# A nanobody against 6-carboxy-5,6,7,8-tetrahydropterin synthase

The nanobody covered one face of a helix, the loop that follows it and the edge of a neighbouring β-strand on 6-carboxy-5,6,7,8-tetrahydropterin synthase from Phycisphaerae. All structures and binding changes described here were computed, and none was measured in an experiment.

Target sequence: MFDVSVSDSFIAQHAVTIGGVEEIPHEHDWKVTAVVSGETLDEDGLVVDFLQLQKDLHEVVGTLVDTNLNTNAVLNGKNPSTEIVAMYIATELAKRVPSPARLHCVELTEAPNCIATYRL

Starting nanobody: QLQLQESGPGLVKPSETLSLTCTVSGGSVSNESVLWGWIRQPPGKGLEWIGHIDSSGKPLYEPSLENRVTISVDTSKNQFSLKLSSVTAADTAVYYCARREMGSSGSHRGQGTLVTVSS

Predicted complex (target, then binder):
Amino acid sequence: MFDVSVSDSFIAQHAVTIGGVEEIPHEHDWKVTAVVSGETLDEDGLVVDFLQLQKDLHEVVGTLVDTNLNTNAVLNGKNPSTEIVAMYIATELAKRVPSPARLHCVELTEAPNCIATYRL
Amino acid sequence: QLQLQESGPGLVKPSETLSLTCTVSGGSVSNESVLWGWIRQPPGKGLEWIGHIDSSGKPLYEPSLENRVTISVDTSKNQFSLKLSSVTAADTAVYYCARREMGSSGSHRGQGTLVTVSS
Repeated sequence: MFDVSVSDSFIAQHAVTIGGVEEIPHEHDWKVTAVVSGETLDEDGLVVDFLQLQKDLHEVVGTLVDTNLNTNAVLNGKNPSTEIVAMYIATELAKRVPSPARLHCVELTEAPNCIATYRL
Repeated sequence: QLQLQESGPGLVKPSETLSLTCTVSGGSVSNESVLWGWIRQPPGKGLEWIGHIDSSGKPLYEPSLENRVTISVDTSKNQFSLKLSSVTAADTAVYYCARREMGSSGSHRGQGTLVTVSS
């Protein structure tokens, strides 16, 4: 079993609603790590091409960069908690991971030491 | 010095096509490590992602706009463009072209251009 990972970051604004009270909107430099797993290697000895995986992650987070996540239509009006944003990134990136590899998880950091992980 | 400049009509009638061009200077639209995109800010709202295109010409669009939006690249003019068909008043916004480089957490945006959809 092999795990390979790539990372990216993006600046985006959000305001999370807690108990019916929406916080004041604020901006983060979000850090994301995607982990891809495979039991077998291809003819080149790879689980997945790192450069392609990194480009795919970059393209997915590119839908979020410099936007207000509360009004960004890609999130379908969902409360843009770190968990919801991590799930969005994982759902979109999983579509791009070629068989037999699979996206294992996405870790998303909103602030230092505050991490949400979405596992597939 | 990299500069992005939006150009196009500021007034578009409902049901017509909004058409904008982004002129790039200080860089090339053919750069393999860059995404070229469009975002917009409707009045009183936050920035919204419309779509982007990579160096190979493969676009990705916001799903609700997908049937109305086209982004394309003209390498001979060092430009990329946005066409948004069948516009309504809901498409009134400040439109920005944007460049996002691999390894960057933000994007480089143009100054923005207001497009009003009105009779």

Residues are numbered sequentially along each chain, not by an antibody scheme. Target residues are marked as such, and all others belong to the nanobody.

In the starting model, residues from all three CDRs met the target helix around its H58 and E59. CDR3 also reached the target strand at S9 to I11 and the target loop at D66, while framework residues L47, W49 and E62 covered the stretch from target T63 to V74. Each variant was compared with its parent, the best design up to that point.

## CDR2 and CDR3 along the helix and loop

H52K/G106N, with one change in CDR2 and one in CDR3, was predicted to weaken binding. H52 had rested against target E59 and G62 and formed a hydrogen bond to the backbone of that glutamate, whereas G106 only grazed target I11, V65 and D66. The variant could not be placed reliably on the target. Lysine might complement a nearby acid, but it may have been a poor substitute for a flat ring lying on the helix. The effects of the two changes could not be separated, and neither was kept.

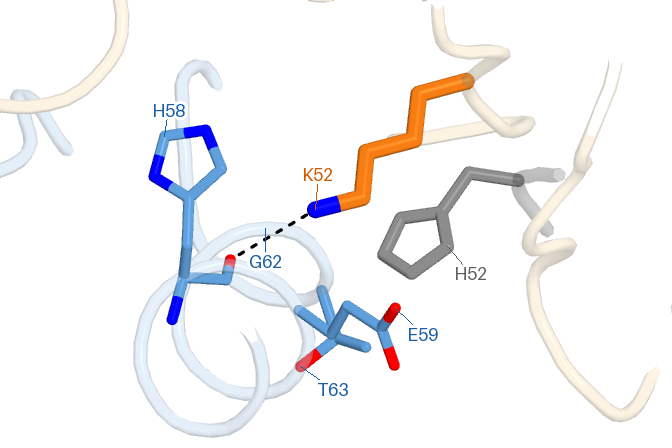
H52K beside target H58, E59, G62 and T63, with the old side chain in gray, the new one in orange and target residues in blue. Each close-up shows one of several predicted models, with close polar atoms joined by dashes; the description keeps to bonds found in a majority of the models.

D54S, in CDR2, left predicted affinity about where it was. The aspartate had sat close to the like charge of target E59, and the serine made only glancing contact with that residue. Removing an apparent repulsion brought no clear benefit, which suggested that it had cost little. The parent kept D54.

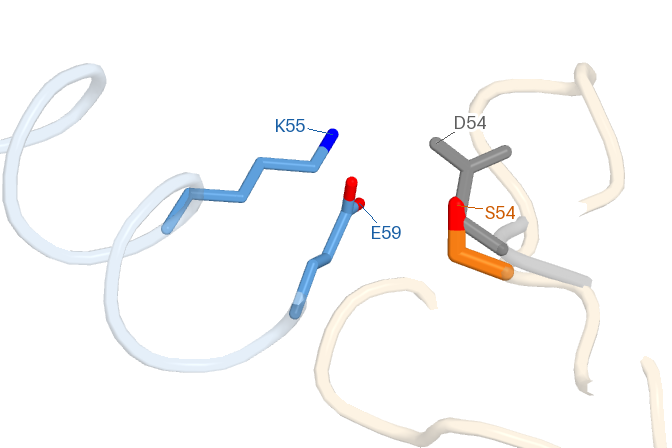
D54S near target K55 and E59.

The CDR2 pair K58R/L60V was disfavored by the calculation and dropped. Both residues had been at the fringe of the interface, K58 brushing target E59 and L60 brushing target E59, T63 and R96. The changes preserved a positive charge and a hydrophobic side chain, yet the variant had no dependable binding geometry. The parent's light contacts did not explain the loss.

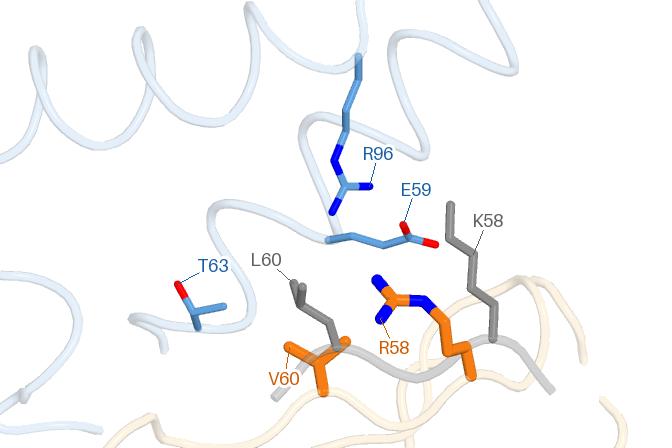
K58R/L60V with target E59, T63 and R96.

With H52L/M102L, predicted affinity fell. In the parent, M102 of CDR3 lay along target Q54, K55 and H58, and H52 met the same helix at target E59 and G62. The new contacts were uncertain. Leucine cannot make histidine's side-chain hydrogen bond, and it is shorter and more branched than methionine, so either change could have disturbed the fit. Both original residues stayed.

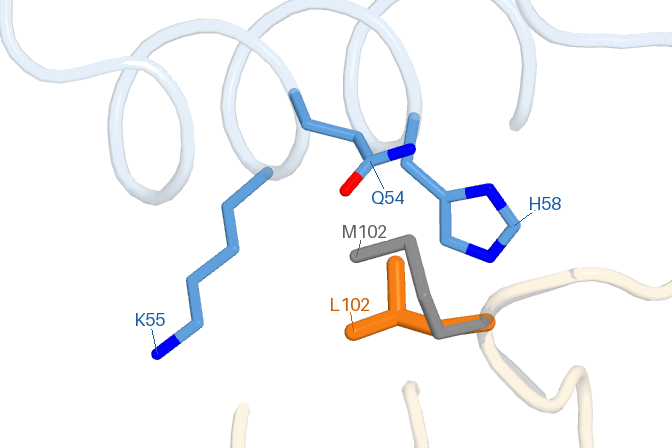
M102L against target Q54, K55 and H58.

G106Y, in CDR3, was predicted to bind about as well as the parent. The glycine had been only just in reach of target I11, V65 and D66. Adding a large ring without a clear penalty suggested some tolerance at this position, but the model was too uncertain to show where the tyrosine went. The change was not carried forward.

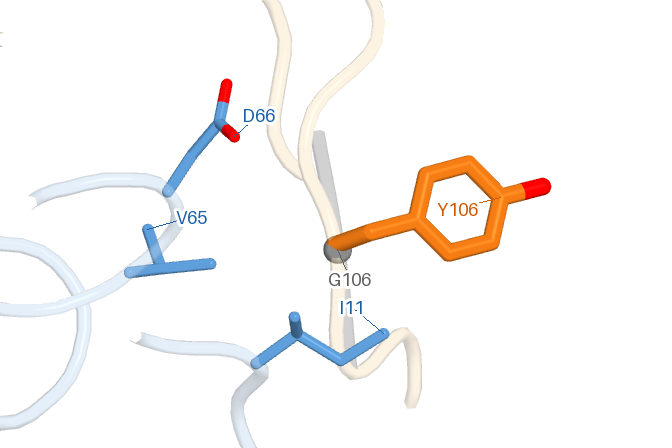
G106Y near target I11, V65 and D66.

## The strand edge and the charged side of the helix

Predicted affinity fell with S105Y, and the variant was set aside. S105 in CDR3 had nestled against target S9, F10 and I11, with a hydrogen bond between its backbone and that of target I11. No trustworthy arrangement emerged for the tyrosine variant. Backbone pairing requires two chains to approach closely, and a rigid aromatic side chain may have hindered that approach.

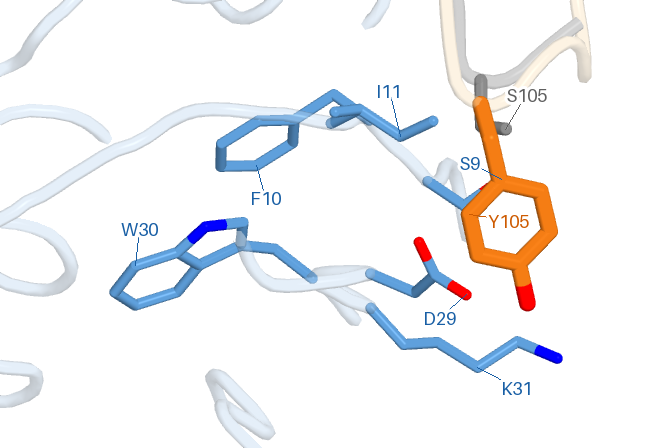
S105Y beside target S9, F10, I11, D29, W30 and K31.

L60E made little difference to predicted binding. The leucine in CDR2 had only skimmed target E59, T63 and R96. A glutamate there could be attracted by the target arginine and repelled by the target glutamate, but the variant's placement was too doubtful to support either idea. L60 was retained.

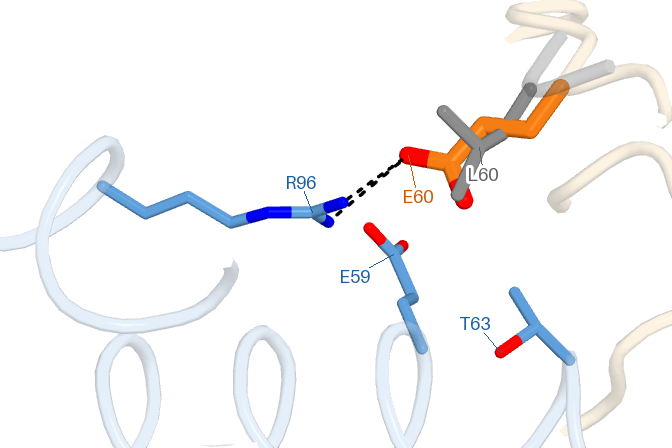
L60E near target E59, T63 and R96.

M102E was predicted to bind worse and was not kept. It removed the methionine that had lain against target Q54, K55 and H58, and no reliable new contacts could be assigned. Although target K55 offered a possible charge partner, the result suggested that this patch was better served by a flexible, nonpolar chain. A carboxylate is costly to withdraw from water unless it finds well-placed partners.

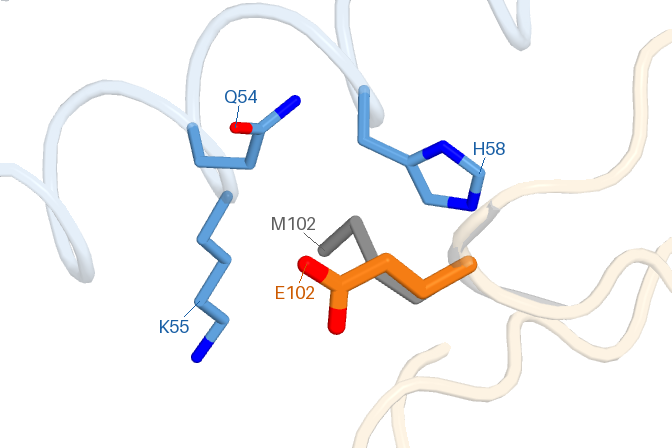
M102E beside target Q54, K55 and H58.

The calculation was essentially indifferent to S105L. Like serine, the leucine contacted target S9, F10 and I11 and preserved the backbone hydrogen bond to target I11. The serine hydroxyl therefore appeared dispensable, and there seemed to be room for a moderately larger side chain. With no gain, the starting design remained the parent.

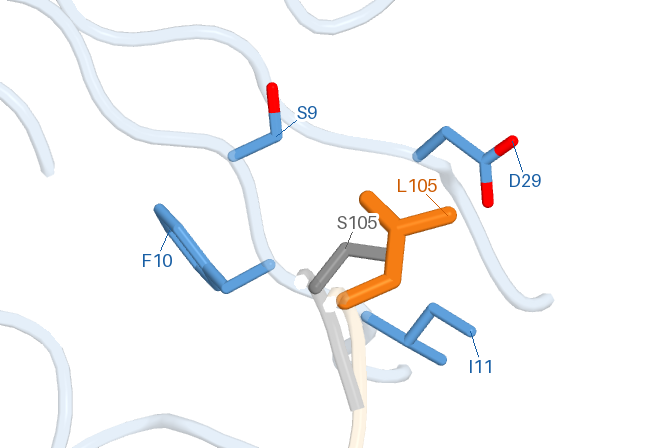
S105L against target S9, F10, I11 and D29.

## CDR1 and CDR3 around target H58

L35F/S104Q was predicted to strengthen binding and became the new parent. L35 in CDR1 had contacted target H58 and E59, and phenylalanine kept both while extending to target K55. In CDR3, S104 had lightly touched target D8, S9 and H58, and glutamine stayed similarly peripheral at the latter two. Elsewhere, D54 came to rest against target K55, and R100 lost a salt bridge to target D8. Broader coverage of the helix by the aromatic ring was a plausible source of the gain, although neither change was tested alone.

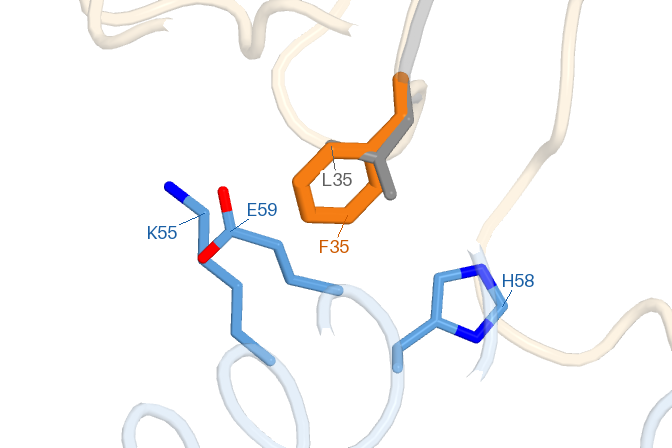
L35F against target K55, H58 and E59.

On this parent, R100S/E101Y lowered predicted affinity sharply. R100 in CDR3 had linked strand and helix, with hydrogen bonds to the backbones of target S9 and H58 and to the histidine's side chain, and with packing against target H58 and V65. The backbone of E101 had also formed a hydrogen bond to target H58. The variant had no well-defined bound position and was discarded. Serine was probably too short to fill the arginine's place, though the neighbouring tyrosine may have contributed to the loss.

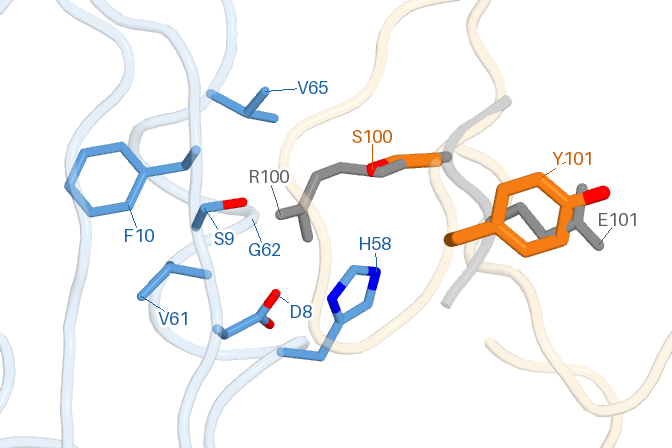
R100S/E101Y laid onto the earlier design's pose, with target D8, S9, F10, H58, V61, G62 and V65.

S105R was strongly disfavored by the calculation, so serine stayed. In this parent it touched target S9 and F10 and still paired with the backbone of target I11, while the arginine variant could not be positioned with confidence. Taken with the tyrosine and leucine results, this suggested that the strand edge accepted a small or medium uncharged residue more readily than a bulky ring or a long, charged chain.

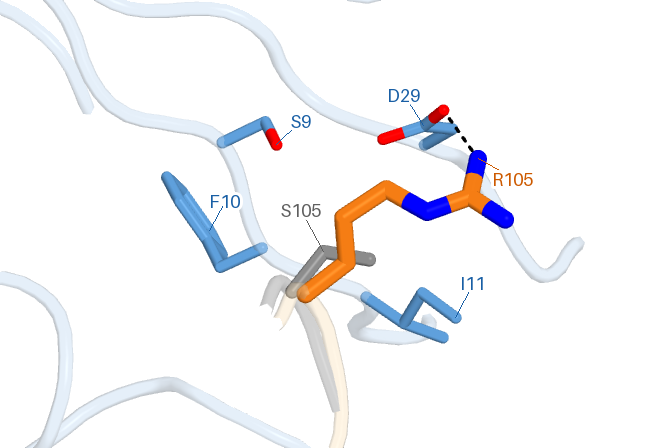
S105R near target S9, F10, I11 and D29.

M102F was predicted to weaken binding. Phenylalanine maintained methionine's contacts with target Q54 and H58 but lost the one with target K55, and the hydrogen bond from the E101 backbone to target H58 also disappeared. Hydrophobicity alone thus seemed insufficient. Methionine, which was retained, may have followed the helix surface in a way that a stiff ring could not without shifting the adjacent backbone.

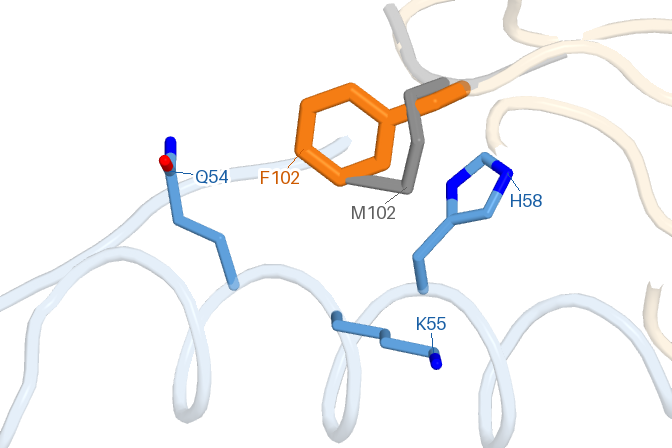
M102F beside target Q54, K55 and H58.

With F35V, predicted affinity fell steeply. The phenylalanine had spanned target K55, H58 and E59, and the valine variant gave no reliable picture of the complex. A short, β-branched side chain probably could not reach across that surface. This supported the importance of F35, which was kept, without establishing how much of the earlier gain had come from L35F.

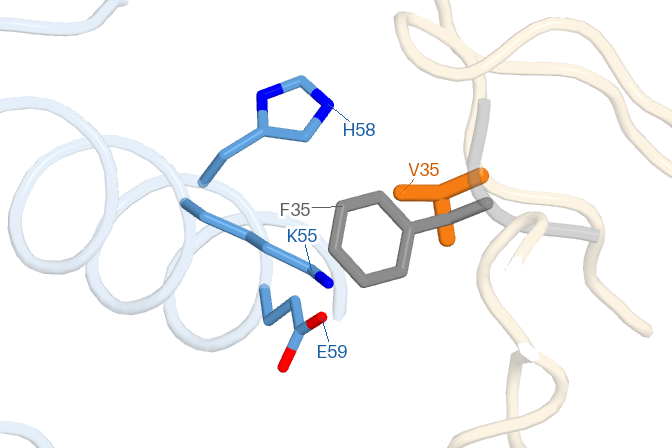
F35V near target K55, H58 and E59.

## CDR3 between strand, helix and loop

R100G/S107Q was predicted to bind far worse and was rejected. In the parent, R100 reached target S9, H58 and V65, and S107 formed hydrogen bonds to target D66 through both backbone and side chain. The variant's contacts remained unresolved. Glycine removed the side chain at position 100 and could have loosened CDR3, while glutamine may have been too long to reproduce the serine's bond. The loss could not be assigned to either change alone.

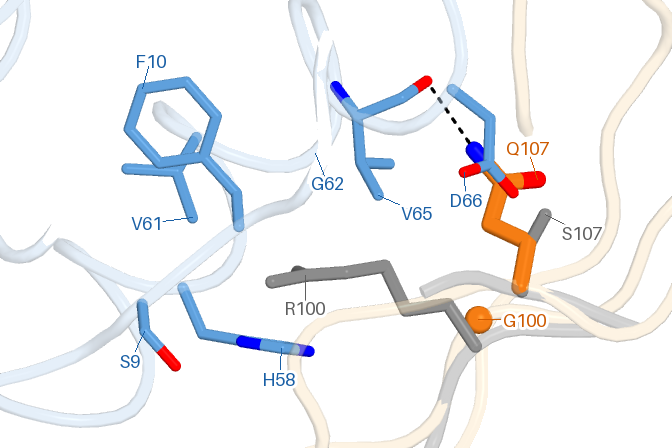
R100G/S107Q with target S9, F10, H58, V61, G62, V65 and D66.

With R100Y, predicted affinity rose sharply, and the change was kept. Tyrosine gave up the arginine's hydrogen bonds to target S9 and H58, retained packing against target H58 and V65, and added contacts with target V61 and G62. D54 also ceased to pack against target K55. A glycine in a helix leaves a shallow hollow, here bordered by valines and a histidine, and an aromatic ring probably suited it better than a charged group. The lost hydrogen bonds may have done little more than repay the cost of taking arginine out of water.

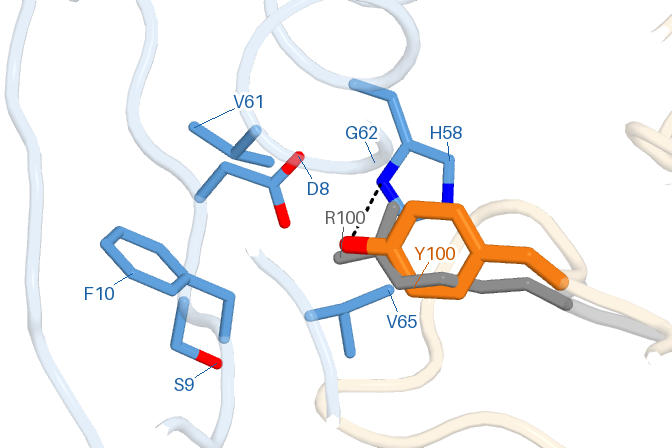
R100Y among target D8, S9, F10, H58, V61, G62 and V65.

## The whole interface

The best design was L35F/R100Y/S104Q. It was predicted to bind far better than the starting nanobody, and its interface was modelled with moderate confidence.

Final nanobody: QLQLQESGPGLVKPSETLSLTCTVSGGSVSNESVFWGWIRQPPGKGLEWIGHIDSSGKPLYEPSLENRVTISVDTSKNQFSLKLSSVTAADTAVYYCARYEMGQSGSHRGQGTLVTVSS

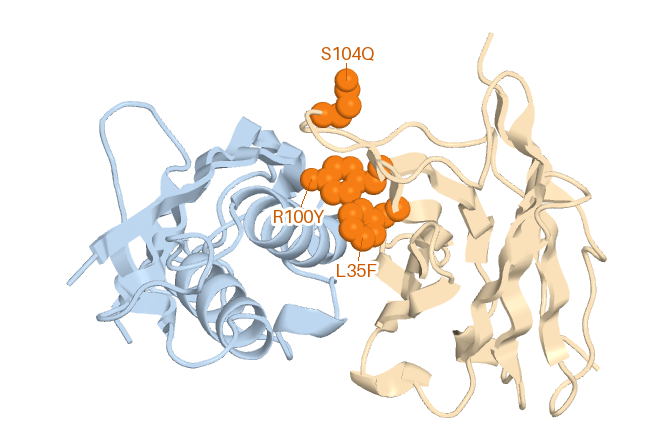
The final complex, with the target in pale blue, the nanobody in pale orange and the side chains changed by L35F/R100Y/S104Q as orange spheres.

In this model, F35, Y100 and M102 gathered around target H58, which also formed a hydrogen bond with the E101 backbone. In CDR2, H52 lay against target E59 and G62, L60 contacted target E59, and D54 formed a salt bridge with target K55. The framework contacts, which no variant probed, comprised backbone pairing of L47 with target N68, W49 against target T63 and V74, and E62 against target A73.

Above all, the predictions favored broad, largely nonpolar coverage of the target helix. The clearest preference was for tyrosine at position 100, over target H58, V61, G62 and V65. Phenylalanine was favored over valine at 35, and flexible methionine over glutamate or phenylalanine at 102. On the flanks, the favored design kept H52 on the helix and S107 bonded to target D66, although those two were only ever changed in pairs. Position 105 accepted serine or leucine, both of which maintained backbone pairing with target I11.

The single changes tried at 54, 60 and 106 offered no predicted gain. The calculations argued against tyrosine or arginine at the strand edge, against a short side chain at 35 and, on the evidence of paired changes, against a very small residue at 100.